Student: The target is a type III secretion system (T3SS) SseB-like protein from Actinomycetes.

Target sequence: MGDALEAVIAPPSLLRAVGSDLSAVVSVTLSEGLVLVPVTEALASGDDPAAEAPSGFVRLTVPLVERVTAWSARGPVAYVEADSFGGTGSQRALVWDRGVVDLGPLHLPVGEPTPGEGTPIARALRRPGVVVGPDERDEFDAAGLGAHRSTEAWAQVATPHDA

Starting minibinder: MFKEILKKKGKELKENPTKDNLYDVYSELQAIYDPEEYKEAVKALGEALGSKEFGKEVIKLYKEKQKKNPGAVLTFKELVKLYKKYFQ

A model of the two together, with the target as the first chain:
Amino acid sequence: MGDALEAVIAPPSLLRAVGSDLSAVVSVTLSEGLVLVPVTEALASGDDPAAEAPSGFVRLTVPLVERVTAWSARGPVAYVEADSFGGTGSQRALVWDRGVVDLGPLHLPVGEPTPGEGTPIARALRRPGVVVGPDERDEFDAAGLGAHRSTEAWAQVATPHDA
Amino acid sequence: MFKEILKKKGKELKENPTKDNLYDVYSELQAIYDPEEYKEAVKALGEALGSKEFGKEVIKLYKEKQKKNPGAVLTFKELVKLYKKYFQ
């Protein structure tokens, strides 16, 4: 499929089940004690196949916003989109913390230079605490988001959250 | 086409070995979906950098990852570690 990544990144303790209907929520453990939840079409649409994603986001639908807002009650929850693998294309990001938007919405269009503060995804990943090491280019790489090319590829290796 | 691109970017990396130039090489490798094109491009990269053994090691890791998960690719960190082994 394409090289698009749509994902929630957060500490696993924040992604505890908030009801019985979380079968679409799966995760992959990242190297720094965070998890990545691939935002598949099933997770984005939930029970509403007509669910819309506002403000140019691909999979950040209203139902998903409600869910990640609730998840953020006790700490930062990042949502990221990259439409070109490796974090080199256009990007969008938001971070919620304590039930409100803490950062964003951020957008870096295709072909625009990276801002001095970093890409939308790099900035978003700083909030849950990603630290860039000497062999890493930025937070995208430090968090290991480059290990798989797409949301669906991540979903294939994911397991039920906090199982 | 990827062979010529990686040969050119490999020469640029050899002449100016910066993290940004290594990332440019990484980004071009990530654009290659066909395994045979990937291997040919990595061979050209290794030759351009002056080490066929580096190219062989990248291909070996790629094959190992593909066996475990056909959708898996090298991360930049993995490429940096191999690069440092041969060109540090």

Every structure and binding effect discussed here is a computed prediction, not a measurement.

Is complex formation favoured or disfavoured by Tyr23Leu + Val73Ile in the binder?

Tutor: Disfavoured, the prediction says. In the starting design, Tyr23 in helix 2 rests against the target's Arg137, while Val73, in a loop, touches target Arg149 and makes a backbone hydrogen bond with Ala147. This candidate cannot be placed reliably, and either change could be responsible. The start remains the baseline.

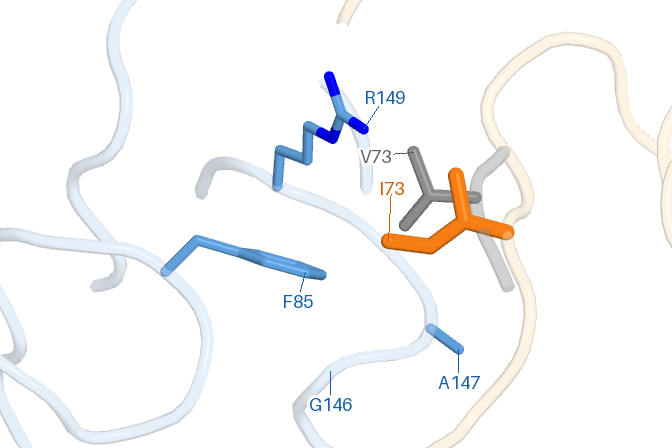
Val73Ile near target Ala147 and Arg149, with the old side chain gray, the new one orange and target residues blue. These views use one predicted model apiece and draw its polar contacts as dashes; the text follows the consensus of the predictions, so the two can differ.

Student: How's binding affected by Tyr33Ser + Phe76Tyr?

Tutor: Negatively, as modelled. The binder's loop residue Tyr33 hydrogen-bonds to target Asp3 and touches Arg149, and Phe76 in helix 5 lies against target Arg137 and Asp141. Serine gives up a ring and tyrosine adds a hydroxyl, but with no dependable model of the complex, neither can be singled out.

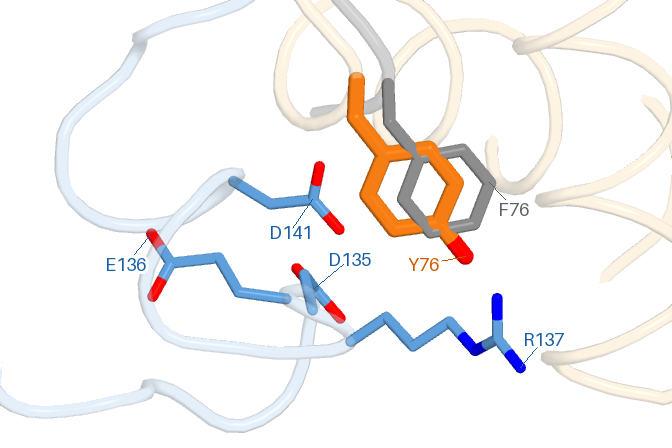
Phe76Tyr beside target Arg137 and Asp141.

Student: Does Tyr23Arg + Tyr33Asn weaken or strengthen binding?

Tutor: It is predicted to weaken it, again leaving the binder's placement uncertain. Both rings that lie against target arginines disappear, and Arg23 would bring positive charge near the target's Arg137. Either effect could contribute.

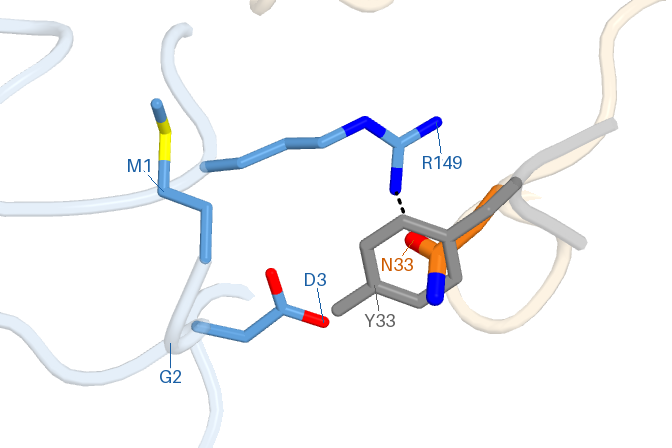
Tyr33Asn near target Asp3 and Arg149.

Student: Is the complex favoured or disfavoured by Gln30Arg + Ala44Glu?

Tutor: Strongly favoured in the prediction, so this becomes the baseline. Gln30, in helix 2, offered only a backbone hydrogen bond to target Arg149. Arg30 keeps it, forms a salt bridge with target Asp3, touches Phe85 and Gly146, and hydrogen-bonds to the backbones of Gly146 and His148. The binder's Thr75 and Lys77 gain contacts too. Arginine's reach and hydrogen-bond donors suit an acid surrounded by backbone oxygens. Position 44, in helix 3, has no lasting target contact either way, so Arg30 is the likelier cause, though it isn't tested alone.

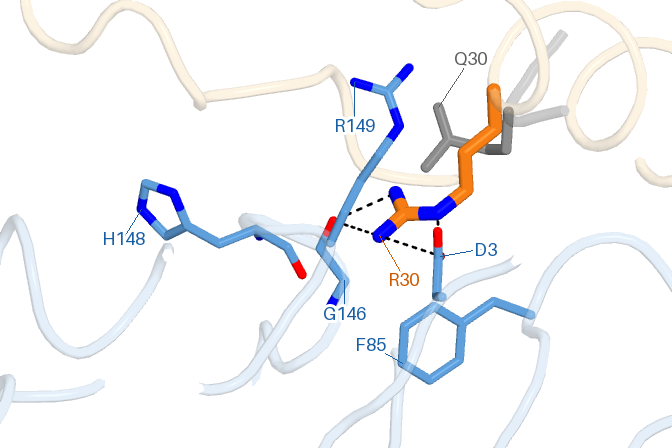
Gln30Arg among target Asp3, Phe85, Gly146, His148 and Arg149.

Student: What happens to binding with Val73Leu + Phe76Tyr?

Tutor: It is expected to suffer. Leu73 keeps valine's contacts, and Tyr76 keeps phenylalanine's while adding a backbone hydrogen bond to target Asp141. However, the binder's Arg30 loses touch with target Phe85, Thr75 with Gly146, and Lys77 no longer nestles against Asp141. The larger side chains may disturb their neighbours' fit. The baseline stands.

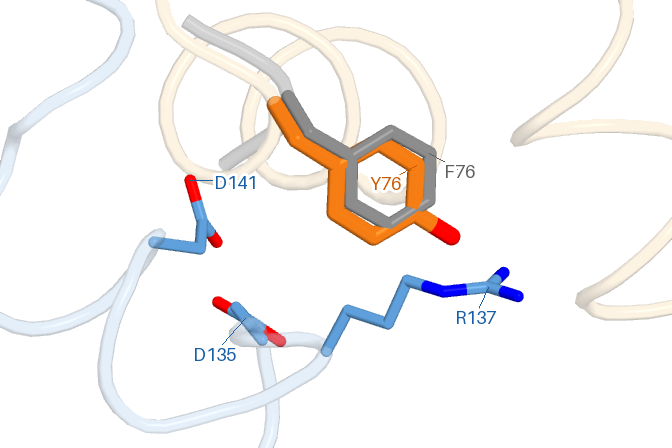
Phe76Tyr with target Asp135, Arg137 and Asp141.

Student: Does Asp20Glu + Val80Ile weaken or strengthen binding?

Tutor: It weakens predicted binding. Asp20, in helix 2, forms a salt bridge with target Arg137, which the longer Glu20 fails to keep despite having the same charge. Ile80, in helix 5, touches target Asp135 just as valine does. The lost bridge is the visible difference, but that doesn't establish it as the cause.

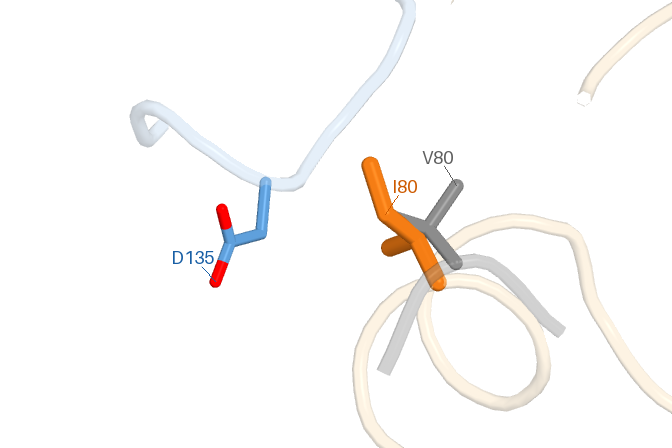
Val80Ile next to target Asp135.

Student: Is complex formation favoured or disfavoured by Lys8Glu?

Tutor: Neither; the prediction is about the same. Position 8, in helix 1, has no stable contact with the target with either charge. The binder's Tyr33 picks up a hydrogen bond to the backbone of target Met1, without evident benefit, and the change isn't kept.

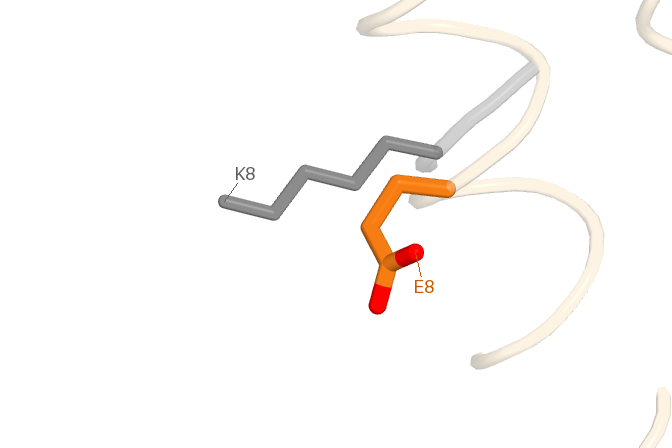
Lys8Glu, with no target residue close enough to draw.

Student: How does binding respond to Phe76Trp?

Tutor: Negatively, by the prediction. Trp76 retains the contacts with target Arg137 and Asp141 and also reaches Glu136. Elsewhere, Arg30 gains contact with target Arg149 but loses Phe85 and its hydrogen bond to His148, and Val73 loses its backbone bond to target Ala147. The bigger ring seems to gain locally while unsettling the rest of the interface.

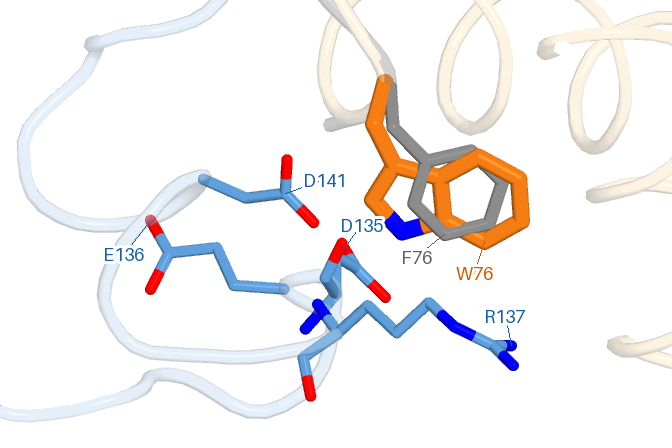
Phe76Trp alongside target Glu136, Arg137 and Asp141.

Student: Is binding weakened or strengthened by Asp20Glu + Arg30Glu?

Tutor: Greatly weakened, as computed, with no trustworthy arrangement of the complex. Glu30 would face the target's Asp3 with a like charge and cannot donate arginine's hydrogen bonds to the target backbone. That is a plausible cause, but Asp20's bridge to target Arg137 is at stake too.

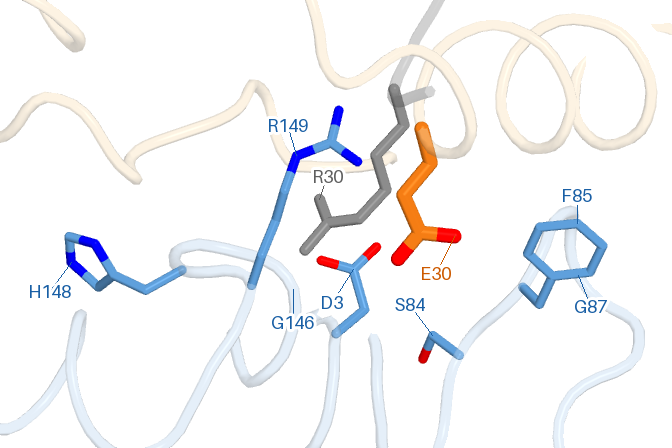
Arg30Glu near target Asp3, Phe85, Gly146 and His148.

Student: Does Tyr26Phe favour or disfavour the complex?

Tutor: It strongly disfavours it in the prediction, and the binder finds no clear placement. Tyr26, in helix 2, only grazes target Gly146, so its contacts don't explain the loss. Since only a hydroxyl is removed, that group may support the binder's own structure or a polar interaction that isn't apparent.

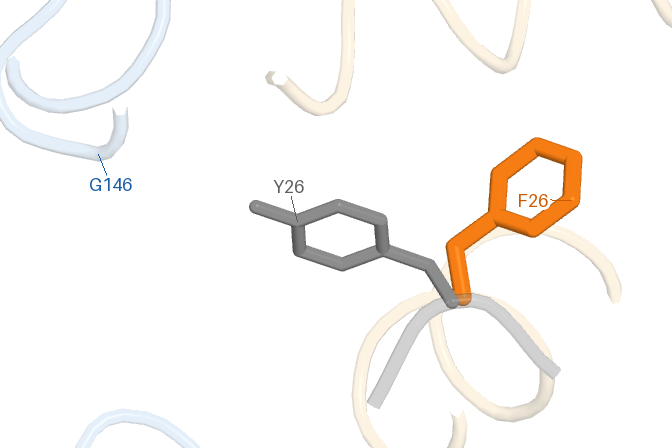
Tyr26Phe near target Gly146.

Student: How's binding affected by Tyr33Trp + Phe76Arg?

Tutor: Very negatively, as predicted, with no reliable complex to inspect. In the baseline, Tyr33 lies against target Arg149, and Phe76 against Arg137 and Asp141. Tryptophan adds bulk, while arginine replaces a ring with a positive charge beside the target's Arg137. Their effects can't be separated.

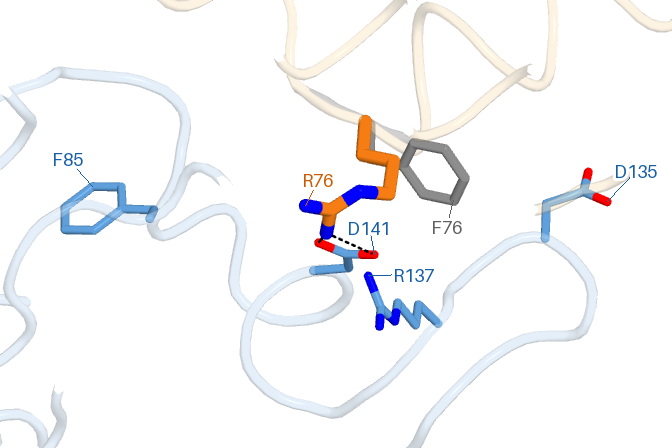
Phe76Arg near target Phe85, Arg137 and Asp141.

Student: Does Thr75Ser weaken or strengthen binding?

Tutor: It sharply weakens predicted binding and leaves the docking uncertain. Thr75, in the loop before helix 5, fits against target Gly146 and Ala147. Serine keeps the hydroxyl but lacks the methyl group, which suggests that threonine's branched shape fills space against these small residues or steadies the loop.

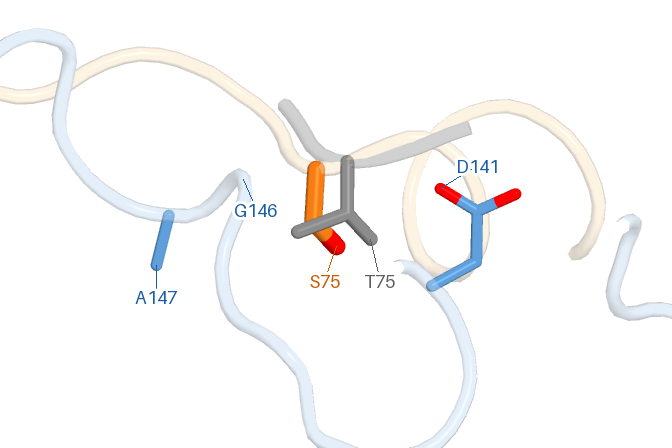
Thr75Ser beside target Asp141, Gly146 and Ala147.

Student: Is complex formation favoured or disfavoured by Gln66Lys?

Tutor: Favoured, according to the prediction, and it joins the baseline. Neither residue at this helix 4 position holds a contact with the target, and Arg30 even loses its touch on target Phe85. The contacts don't account for the gain; an effect on the binder's helix or overall charge is possible.

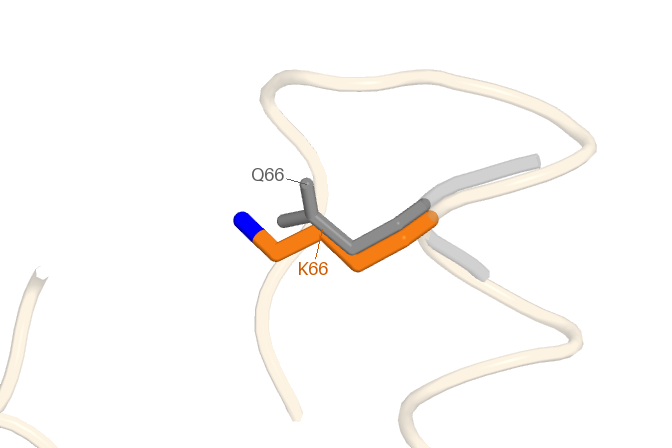
Gln66Lys, with no target residue near enough to show.

Student: What does Val73Ile + Lys77Met do to binding?

Tutor: It is predicted to harm it severely, with no credible placement. Lys77, in helix 5, forms a salt bridge with target Glu136 and hydrogen bonds with Asp141 and the backbone of Ala142. Methionine has similar length but no charged tip for this acidic patch. Ile73 also adds bulk beside target Ala147 and Arg149, so the blame may be shared.

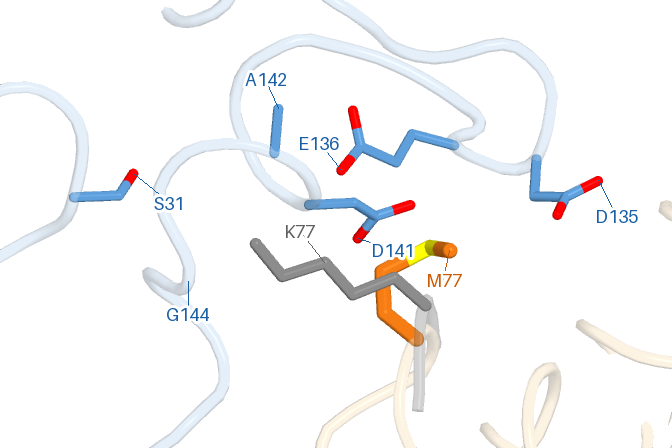
Lys77Met near target Glu136, Asp141 and Ala142.

Student: Does Val73Ala + Phe87Leu weaken or strengthen binding?

Tutor: It greatly strengthens predicted binding, giving a new baseline. Ala73 gives up valine's snug contact with target Ala147 but keeps the backbone hydrogen bond to it and still touches Arg149. Arg30 regains target Phe85, and Tyr33 now reaches target Gly2 and the backbone of Asp3. A smaller residue may let the loop settle better, consistent with the losses in candidates carrying Ile73 or Leu73. Position 87, in helix 5, has no persistent target contact, but Leu87 could contribute through the fold.

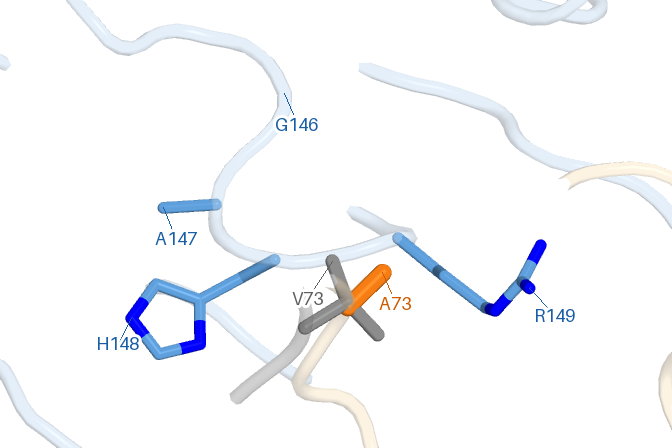
Val73Ala beside target Ala147, His148 and Arg149.

Student: Is the complex favoured or disfavoured by Ala72Thr + Lys77Tyr?

Tutor: Heavily disfavoured, as modelled. Ala72 only brushes target residues 147 to 149, whereas Thr72 presses on His148, and the binder's nearby Asn69 loses its hold on target His148 and Ala153. Tyr77 touches target Asp135 and keeps the backbone bond to Asp141, but forfeits the Glu136 salt bridge and the Ala142 hydrogen bond. Both loop crowding and lost charge are plausible causes.

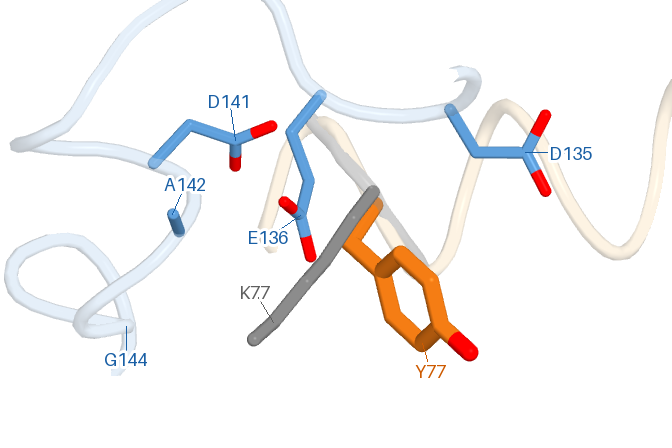
Lys77Tyr among target Asp135, Glu136, Asp141 and Ala142.

Student: How's binding affected by Asn69Gly + Gly71Ser?

Tutor: Very negatively, in the prediction. Asn69 hydrogen-bonds to target His148 and the backbone of Ala153 and touches Val157; glycine keeps none of this. Ser71 preserves the loop's backbone bond to target Arg149, while Arg30 and Tyr33 lose their recently gained contacts. Losing the asparagine probably matters, though replacing Gly71 could also strain the loop.

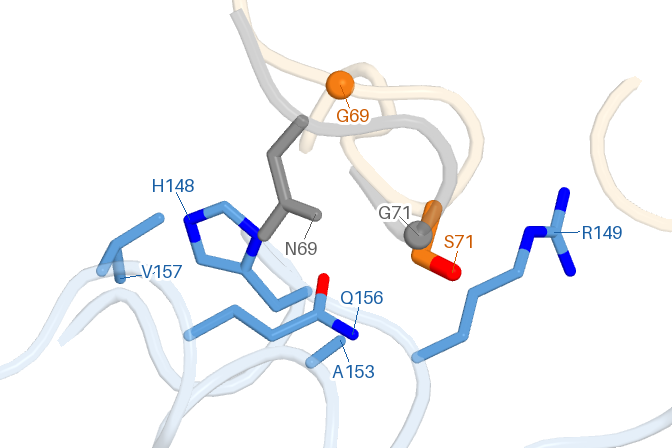
Asn69Gly + Gly71Ser near target His148, Arg149, Ala153 and Val157.

Student: Does Asp20Pro weaken or strengthen binding?

Tutor: Neither; predicted binding is roughly steady, and the baseline keeps Asp20. Proline loses the salt bridge to target Arg137 and has no lasting target contact. The bridge therefore looks dispensable here, which cautions against blaming it for the earlier losses with Asp20Glu.

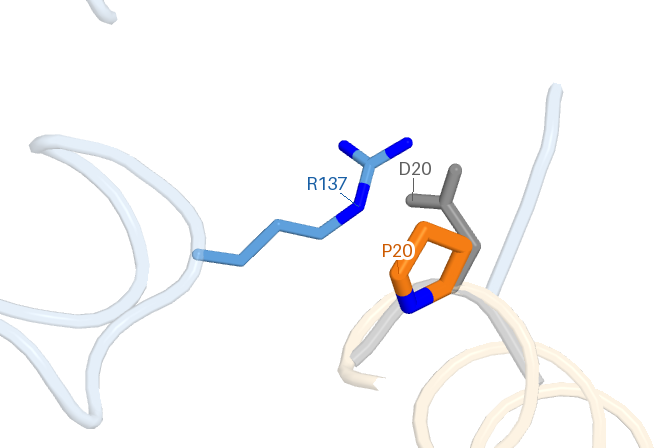
Asp20Pro near target Arg137.

Student: Which design is best overall?

Tutor: The one carrying Gln30Arg + Ala44Glu + Gln66Lys + Val73Ala + Phe87Leu. Its predicted binding is far better than the start's, and its interface is modelled with confidence.

Final sequence: MFKEILKKKGKELKENPTKDNLYDVYSELRAIYDPEEYKEAVKELGEALGSKEFGKEVIKLYKEKKKKNPGAALTFKELVKLYKKYLQ

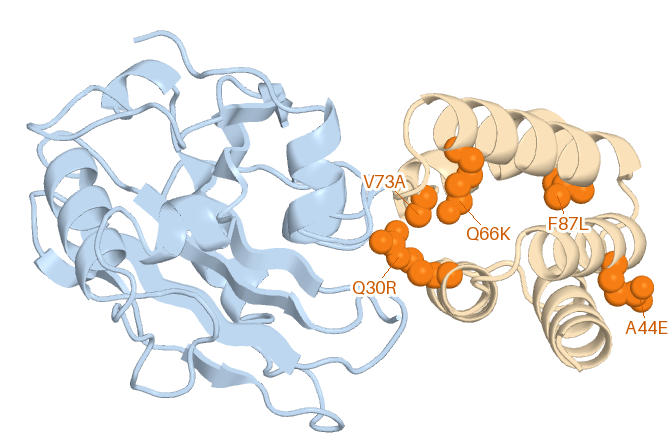
The final complex, with the target pale blue, the binder pale orange and side chains that differ from the start as orange spheres.

Student: What does this target want from a binder?

Tutor: The predictions favour arginine at binder position 30, reaching the target's Asp3 and the backbone around Gly146, and lysine at 77 for the acidic patch at target Glu136 and Asp141. Between them, a compact binder loop follows target residues 146 to 149, with Asn69 hydrogen-bonding to His148, Gly71 and Ala73 pairing backbone to backbone, and Thr75 fitting closely. They also favour keeping the binder's rings against target arginines: Tyr23 and Phe76 by Arg137, and Tyr33 by Arg149. Many of these preferences rest on paired changes.

Single changes give the clearest support for Tyr26 with its hydroxyl, Thr75 with its methyl, phenylalanine over tryptophan at 76, and Lys66, whose benefit is unexplained. The predictions argue against extra bulk at 72, 73 or 76, an acid at 30, and losing the charge at 77, while position 8 and the Asp20 salt bridge appear to matter little.